# Substitutions in a minibinder against a bacterial YdhG-like protein

The target was a bacterial YdhG-like domain-containing protein.

Target sequence: MTQPRLLAGGNPQIPKGEGNEPVQAYLDAMPGWKQQIGLLIDRLVLETVPGVAKAVKWNTPLYGLPGQGWFLAFHCFEKYVKVTFFQGMSLAPIPPGKSKQPHVRYLDIRETDEVDEPQLVHWIAQASALPGERQ

Starting binder sequence: MSIRELVKEEFDKIRKEKGLTLSDADFDEFYRRFMRVASLLGKDEFYNAMENFGINETLRALMEDVAEELAAERQ

Co-folded model of the target and the binder:
Amino acid sequence: MTQPRLLAGGNPQIPKGEGNEPVQAYLDAMPGWKQQIGLLIDRLVLETVPGVAKAVKWNTPLYGLPGQGWFLAFHCFEKYVKVTFFQGMSLAPIPPGKSKQPHVRYLDIRETDEVDEPQLVHWIAQASALPGERQ
Amino acid sequence: MSIRELVKEEFDKIRKEKGLTLSDADFDEFYRRFMRVASLLGKDEFYNAMENFGINETLRALMEDVAEELAAERQ
């Protein structure tokens, strides 16, 4: 098994592709504590959103519904895993991480954080019902 | 050297190294896409270092994906 290159922040470099295989390759390559966070996000999305599609693009796992665009992404930084909600301003409550893109919000999950799973599920459910990022 | 000029140099390296069918005329669209995606995903955190240390690996990898996408559209 060839080990993927890790970019800055420990972000796995996975060839772009659609479906479970490239996302699983990304998850498998995530370093240390970040892997458990990635596995959690993947599981919660799959459990919350029937028919969700996933891909790796821009060295980033993306989740969306066919014909609706992407509602969630995540990738690795040095000290956190950044979860991107492309329509984060339309979620209640609004996720805390501000972006230069006016509708985008982030959730930065650090090693020492306890992930609030019910909150994350609630955000995922809301986000999946909104128009997503296309392209 | 400006950020745009640094990105142009990297665009030129990428299209040569990967054999992509992209011309100088494609750079404006490439730049627009790269900057947008970086901003959407919060990867613009790396911009402050770019002026002092050049293009880092994360930004280069994003540029490669964007260039490949644009080249595929031009085929």
């Amino acid at each position: 098994m060839t080990q993927p290159r890790l970019l800055a922040g420990g972000n796995p470099q996975i060839p772009k592709g659609e479906g479970n295989e490239p996302v699983q390759a990304y998850l498998d390559a995530m370093p240390g504590w970040k892997q458990q966070i990635g596995l959690l996000i993947d599981r919660l999305v799959l459990e919350t959103v029937p028919g969700v599609a996933k891909a790796v693009k821009w060295n980033t796992p993306l989740y969306g519904l066919p014909g609706q665009g992407w509602f969630l992404a995540f990738h690795c930084f040095e000290k956190y895993v950044k979860v991107t909600f492309f329509q984060g301003m339309s979620l209640a409550p609004i996720p805390p991480g501000k972006s230069k893109q006016p509708h985008v919000r982030y959730l930065d999950i650090r090693e020492t954080d306890e992930v609030d799973e019910p909150q994350l599920v609630h955000w995922i459910a809301q986000a999946s019902a909104l128009p997503g990022e296309r392209q | 050297m400006s950020i745009r000029e640094l990105v142009k140099e990297e665009f030129d390296k990428i299209r040569k190294e990967k054999g992509l069918t992209l011309s100088d005329a494609d750079f404006d669209e490439f730049y627009r896409r790269f900057m947008r995606v970086a901003s959407l995903l919060g990867k613009d955190e790396f911009y402050n270092a770019m002026e002092n240390f050049g293009i880092n690996e994360t930004l280069r990898a994003l540029m490669e994906d964007v260039a490949e996408e644009l080249a595929a559209e031009r085929q």

All structures were computed, and every effect on binding is a prediction drawn from them, not a measurement.

## Helix 4 and the loop after helix 2

The first candidate, T58R in binder helix 4, was predicted to bind better than the start. Threonine had hydrogen-bonded to the backbone of target Ala8. Arginine kept that bond, added another to the target's Cys76 backbone, and lay against Ala8, His75 and Phe77. Its longer reach probably outweighed losses elsewhere, including the bond from binder Gly42 to target Tyr106. This candidate became the working design.

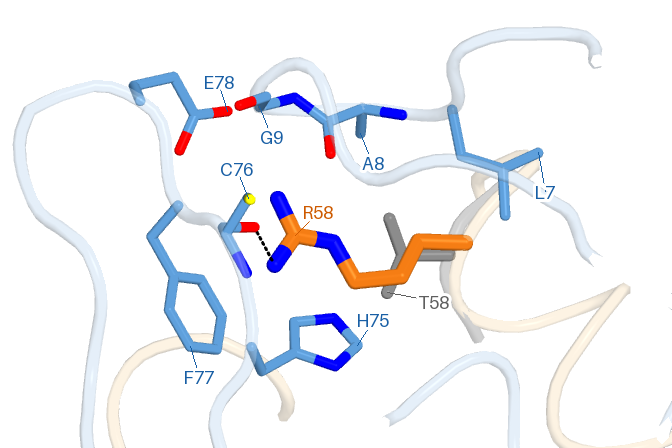
T58R near target Ala8, His75, Cys76 and Phe77, with the old side chain gray, the new one orange and target residues blue. Throughout, dashed lines are the polar contacts of just the one model drawn; some don't hold up in repeat predictions, and the text doesn't count them.

L62H, in the same helix, underperformed badly in silico and was dropped. Leucine had rested against target Trp58, whereas the histidine variant could not be placed reliably on the target. A polar ring may be poorly tolerated at this hydrophobic spot, though there were no dependable contacts to check.

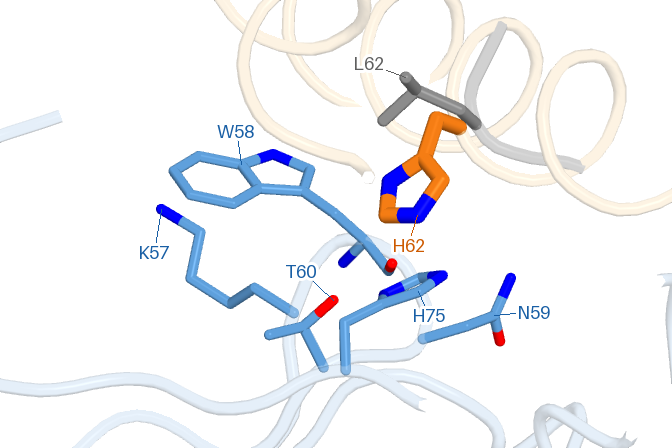
L62H laid onto the earlier design's pose, near target Trp58 and Asn59.

With E57D, also in helix 4, the design was far more likely to bind, by the model. Both acids formed a salt bridge with target Arg5, touched Leu7 and hydrogen-bonded to the Ala8 backbone, so the contacts did not explain the gain. Aspartate is shorter and may lose less freedom in making the same interactions. The working design became T58R/E57D.

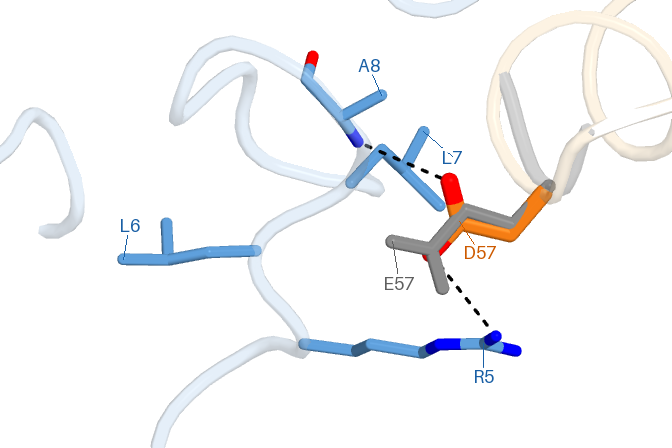
E57D beside target Arg5, Leu7 and Ala8.

G42Y, in the loop after helix 2, left predicted binding about the same. Glycine had only grazed target Lys82 and Tyr106, while tyrosine settled against target His75 and Phe77. However, binder Glu45 lost its salt bridge to target Lys82, which may have offset the added aromatic contact. Glycine was retained.

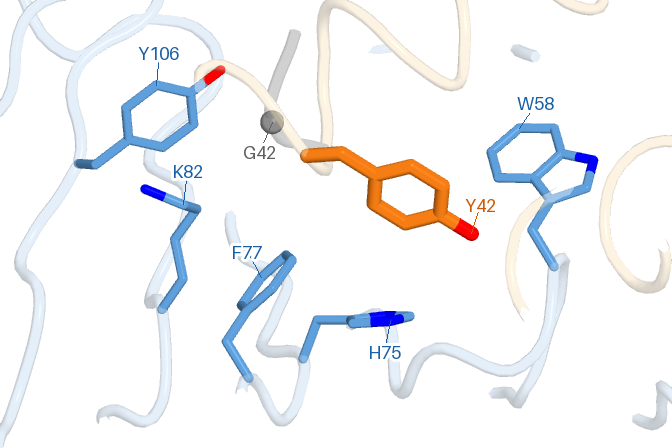
G42Y among target His75, Phe77, Lys82 and Tyr106.

Reversing a charge in helix 4 with R58D made little difference in silico. Aspartate gave up arginine's bonds to the target backbone and its contacts with His75 and Phe77, instead lying against target Leu7 and Ala8 and hydrogen-bonding to Asn11. Binder Gly42 also regained its backbone bond to target Tyr106. The exchange appeared roughly even, and arginine stayed.

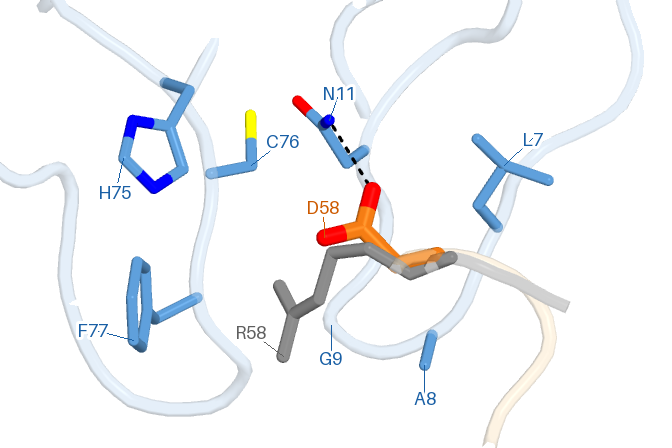
R58D with target Leu7, Ala8, Asn11 and His75.

## The C-terminal part of helix 4

The E68Q candidate was about as likely to bind as the working design, by the model, and was not kept. Glutamate's salt bridge to target Lys16 gave way to a glancing contact, while binder Leu41 and Phe46 picked up target His75 and binder Arg58 lost it. Either the charge pair contributed little or these shifts made up for it.

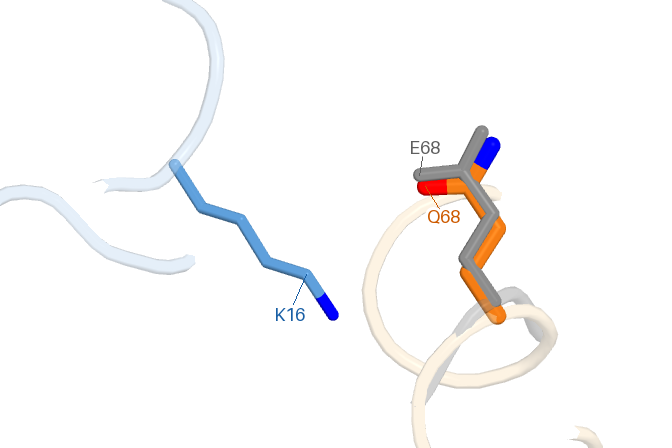
E68Q opposite target Lys16.

V66W was predicted to bind far worse. Valine had made only marginal contact with target Trp58, and no trustworthy arrangement of the complex emerged with tryptophan. The large ring may have crowded the interface or disturbed the binder's own helices, but the cause remained uncertain. Valine was kept.

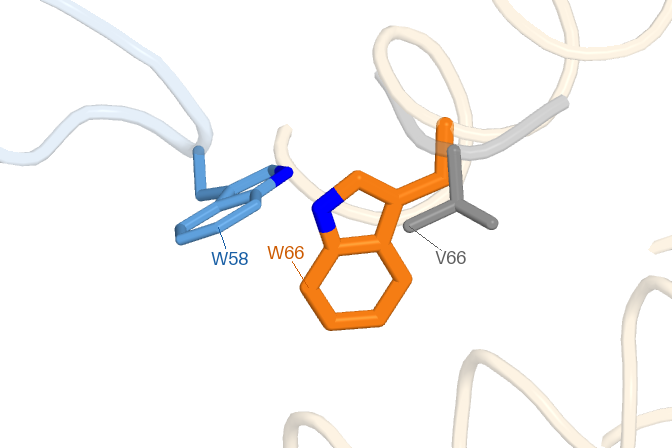
V66W superimposed on the earlier design's pose, near target Trp58.

One residue earlier, D65W performed on a par with the working design in silico. Aspartate had touched target Trp58 and hydrogen-bonded to its backbone. Tryptophan lost the bond but spread across target Pro15, Lys16, Lys57 and Trp58, and binder Glu69 gained a salt bridge to target Lys16. The broader contact seemed only to repay what was lost, and aspartate remained.

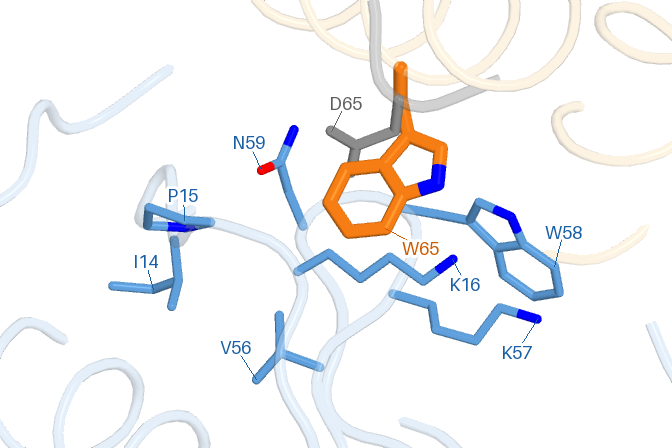
D65W alongside target Pro15, Lys16, Lys57 and Trp58.

## Helix 2 and the surface around target His75

L41F, at the end of binder helix 2, made binding less likely, by the model, and was set aside. Leucine had contacted target Trp58 and Thr60. Phenylalanine also reached the target's Leu62, His75 and Phe86 and made a backbone hydrogen bond with His75. Binder Asp65, however, lost its hold on target Trp58, suggesting that the ring fitted only at a cost to the neighboring helix.

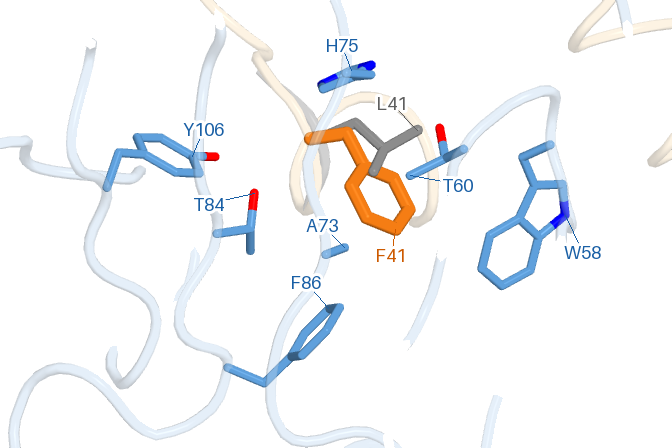
L41F amid target Trp58, Thr60, His75 and Phe86.

At the same position, L41M was predicted to bind far worse than the working design and was discarded. Methionine preserved leucine's contacts with target Trp58 and Thr60 and added His75, so no lost contact accounted for the drop. The site may prefer a compact, branched side chain.

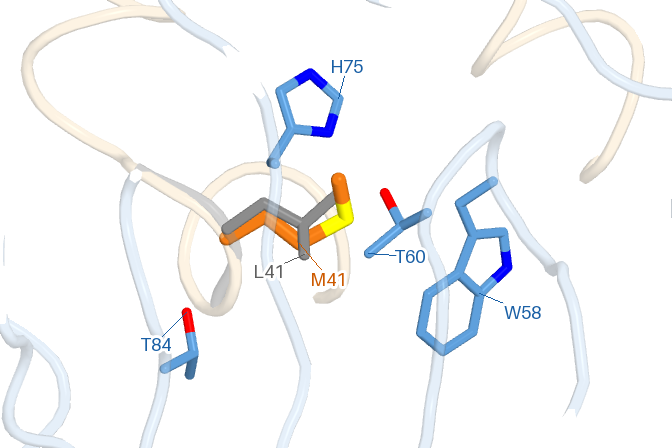
L41M near target Trp58, Thr60 and His75.

V37F, a turn earlier in helix 2, underperformed in silico. Like valine, phenylalanine met target Trp58, and it extended to Gln135. Target His75 shifted its contact from binder Arg58 to binder Leu41 and Phe46, but the same shift had accompanied E68Q without penalty. Excess bulk beside the target tryptophan was a possible cause, and valine stayed.

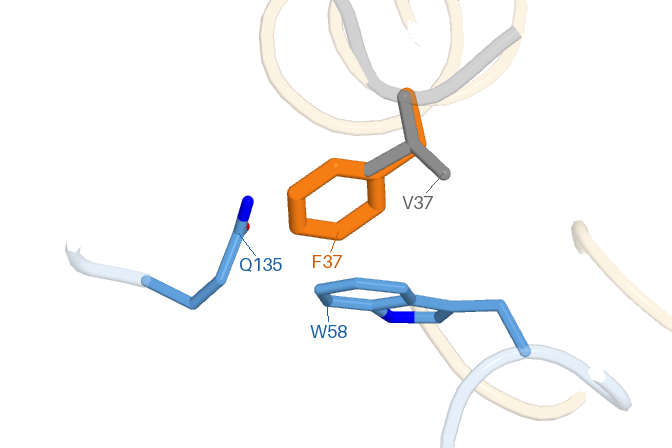
V37F with target Trp58 and Gln135.

Predicted binding was essentially unchanged by L40M in helix 2. Methionine reproduced leucine's contacts with target Phe86, Gln101 and Glu133, along with the backbone hydrogen bond to Tyr106. Either hydrophobic side chain appeared to serve here, unlike at binder position 41. The working design kept leucine.

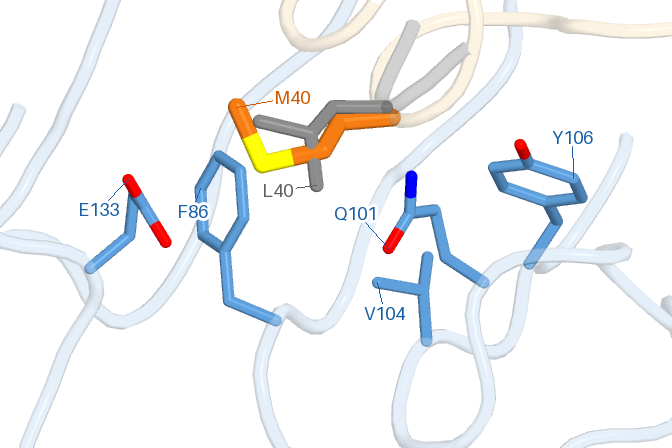
L40M against target Phe86, Gln101, Tyr106 and Glu133.

The candidate carrying R58W in helix 4 was predicted to bind worse. The new ring touched target Leu7, Asn11 and His75 but lacked arginine's bonds to the Ala8 and Cys76 backbone. Binder Asp65 also came away from target Trp58. Unlike aspartate, tryptophan supplied no replacement hydrogen bond, which may explain their different results. Arginine was retained.

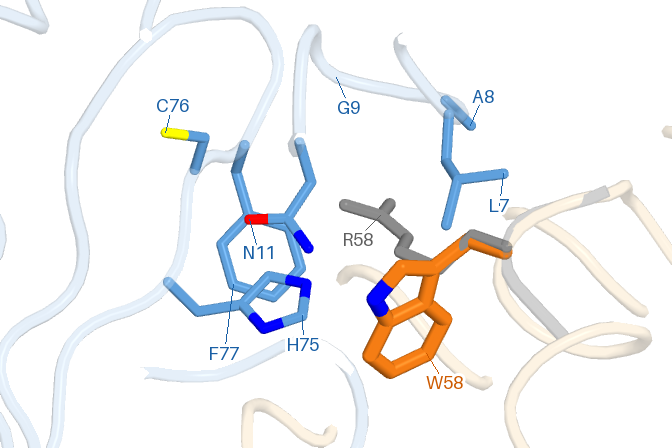
R58W near target Leu7, Ala8, Asn11, His75 and Cys76.

Back in helix 2, L41I neither outperformed nor underperformed the working design in silico, and it was not adopted. Isoleucine held on to target Trp58 but lost Thr60, while binder Ser39 and Leu40 gained backbone hydrogen bonds to target Ser99 and Thr84, respectively. Together with the phenylalanine and methionine results, this suggested a preference for branched aliphatic residues at position 41.

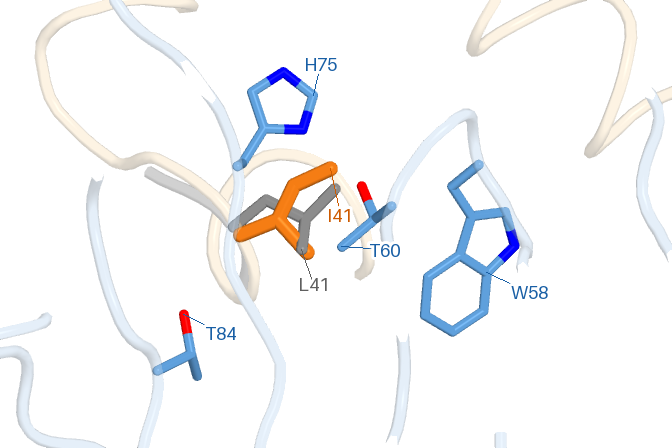
L41I beside target Trp58, Thr60 and Thr84.

## Helix 4 from position 57 to 62

D57L was far less likely to bind, by the model, and was rejected. Leucine still touched target Arg5, but the salt bridge was gone, as were the bond to the target's Ala8 backbone and the contact with Leu7. A hydrocarbon side chain can neither pair with a charge nor accept a hydrogen bond, so the carboxylate was probably important here.

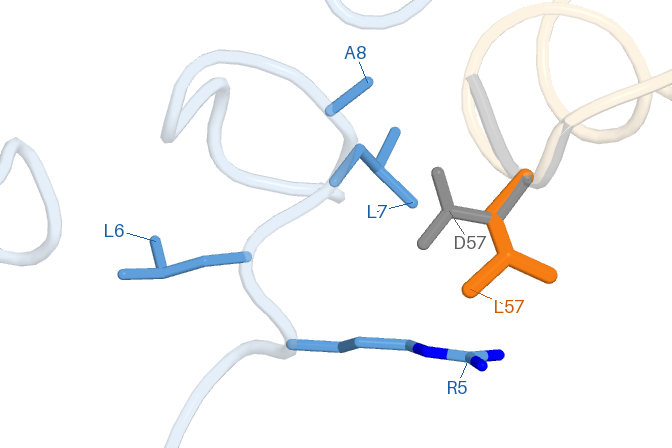
D57L facing target Arg5, Leu7 and Ala8.

L62M outperformed the working design by a wide margin in silico. Leucine had sat against target Trp58, yet methionine only brushed that residue and Asn59. Elsewhere, binder Phe46 gained contact with target His75, and binder Asp65 with target Lys16. Methionine's own contacts did not explain the gain, but a flexible, still nonpolar side chain may have let its neighbors seat better. The substitution was carried forward.

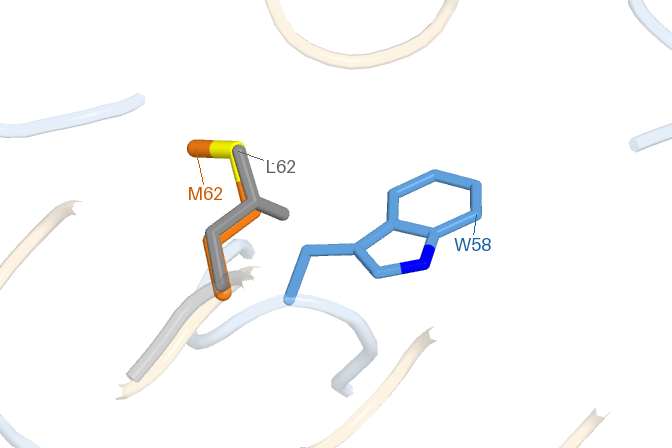
L62M next to target Trp58.

R58D, this time made in the T58R/E57D/L62M working design, was predicted to bind worse and was not kept. Aspartate touched target Leu7 and hydrogen-bonded to Asn11 and His75, but forfeited arginine's bonds to the target backbone and its contact with Phe77. The same substitution had been neutral before L62M, so the value of arginine appeared to depend on the surrounding residues.

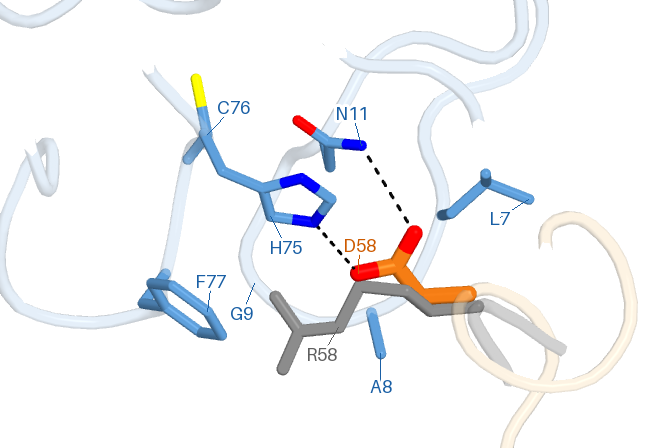
R58D among target Leu7, Asn11, His75 and Phe77.

## The whole interface

The best design overall was T58R/E57D/L62M. It was predicted to bind far better than the start, and its interface was modeled with confidence.

Final binder sequence: MSIRELVKEEFDKIRKEKGLTLSDADFDEFYRRFMRVASLLGKDEFYNAMENFGINDRLRAMMEDVAEELAAERQ

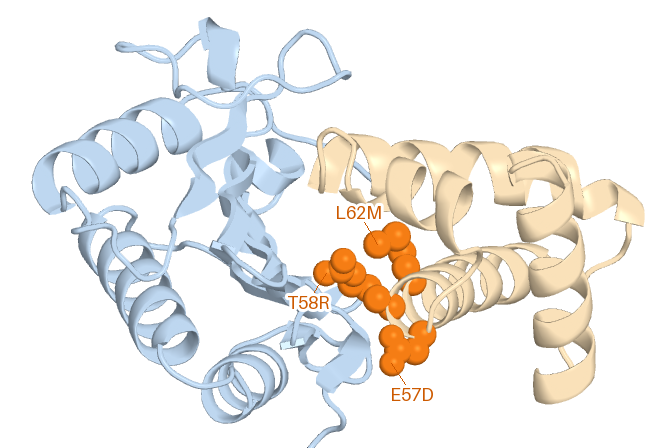
The final complex, with the target pale blue, the binder pale orange and the side chains of T58R/E57D/L62M as orange spheres.

## What the target wants from a binder

In helix 4, the predictions favored a short acid at binder position 57, paired with target Arg5, and arginine at 58, bridging the backbone of target Ala8 and Cys76. At binder position 62 they favored methionine over leucine. In helix 2, they favored valine at 37 and leucine or isoleucine at 41, both facing target Trp58, with leucine or methionine at 40 against target Phe86. Binder Arg36, Asp44 and Glu45 formed salt bridges to target Glu133, Lys100 and Lys82, respectively, although these positions were never varied.

The predictions argued against leucine at binder position 57, tryptophan at 58 or 66, histidine at 62, phenylalanine at 37 or 41, and methionine at 41. Aspartate at 58 was also disfavored once Met62 was present. Added aromatic bulk often touched more of the target, but it never improved predicted binding.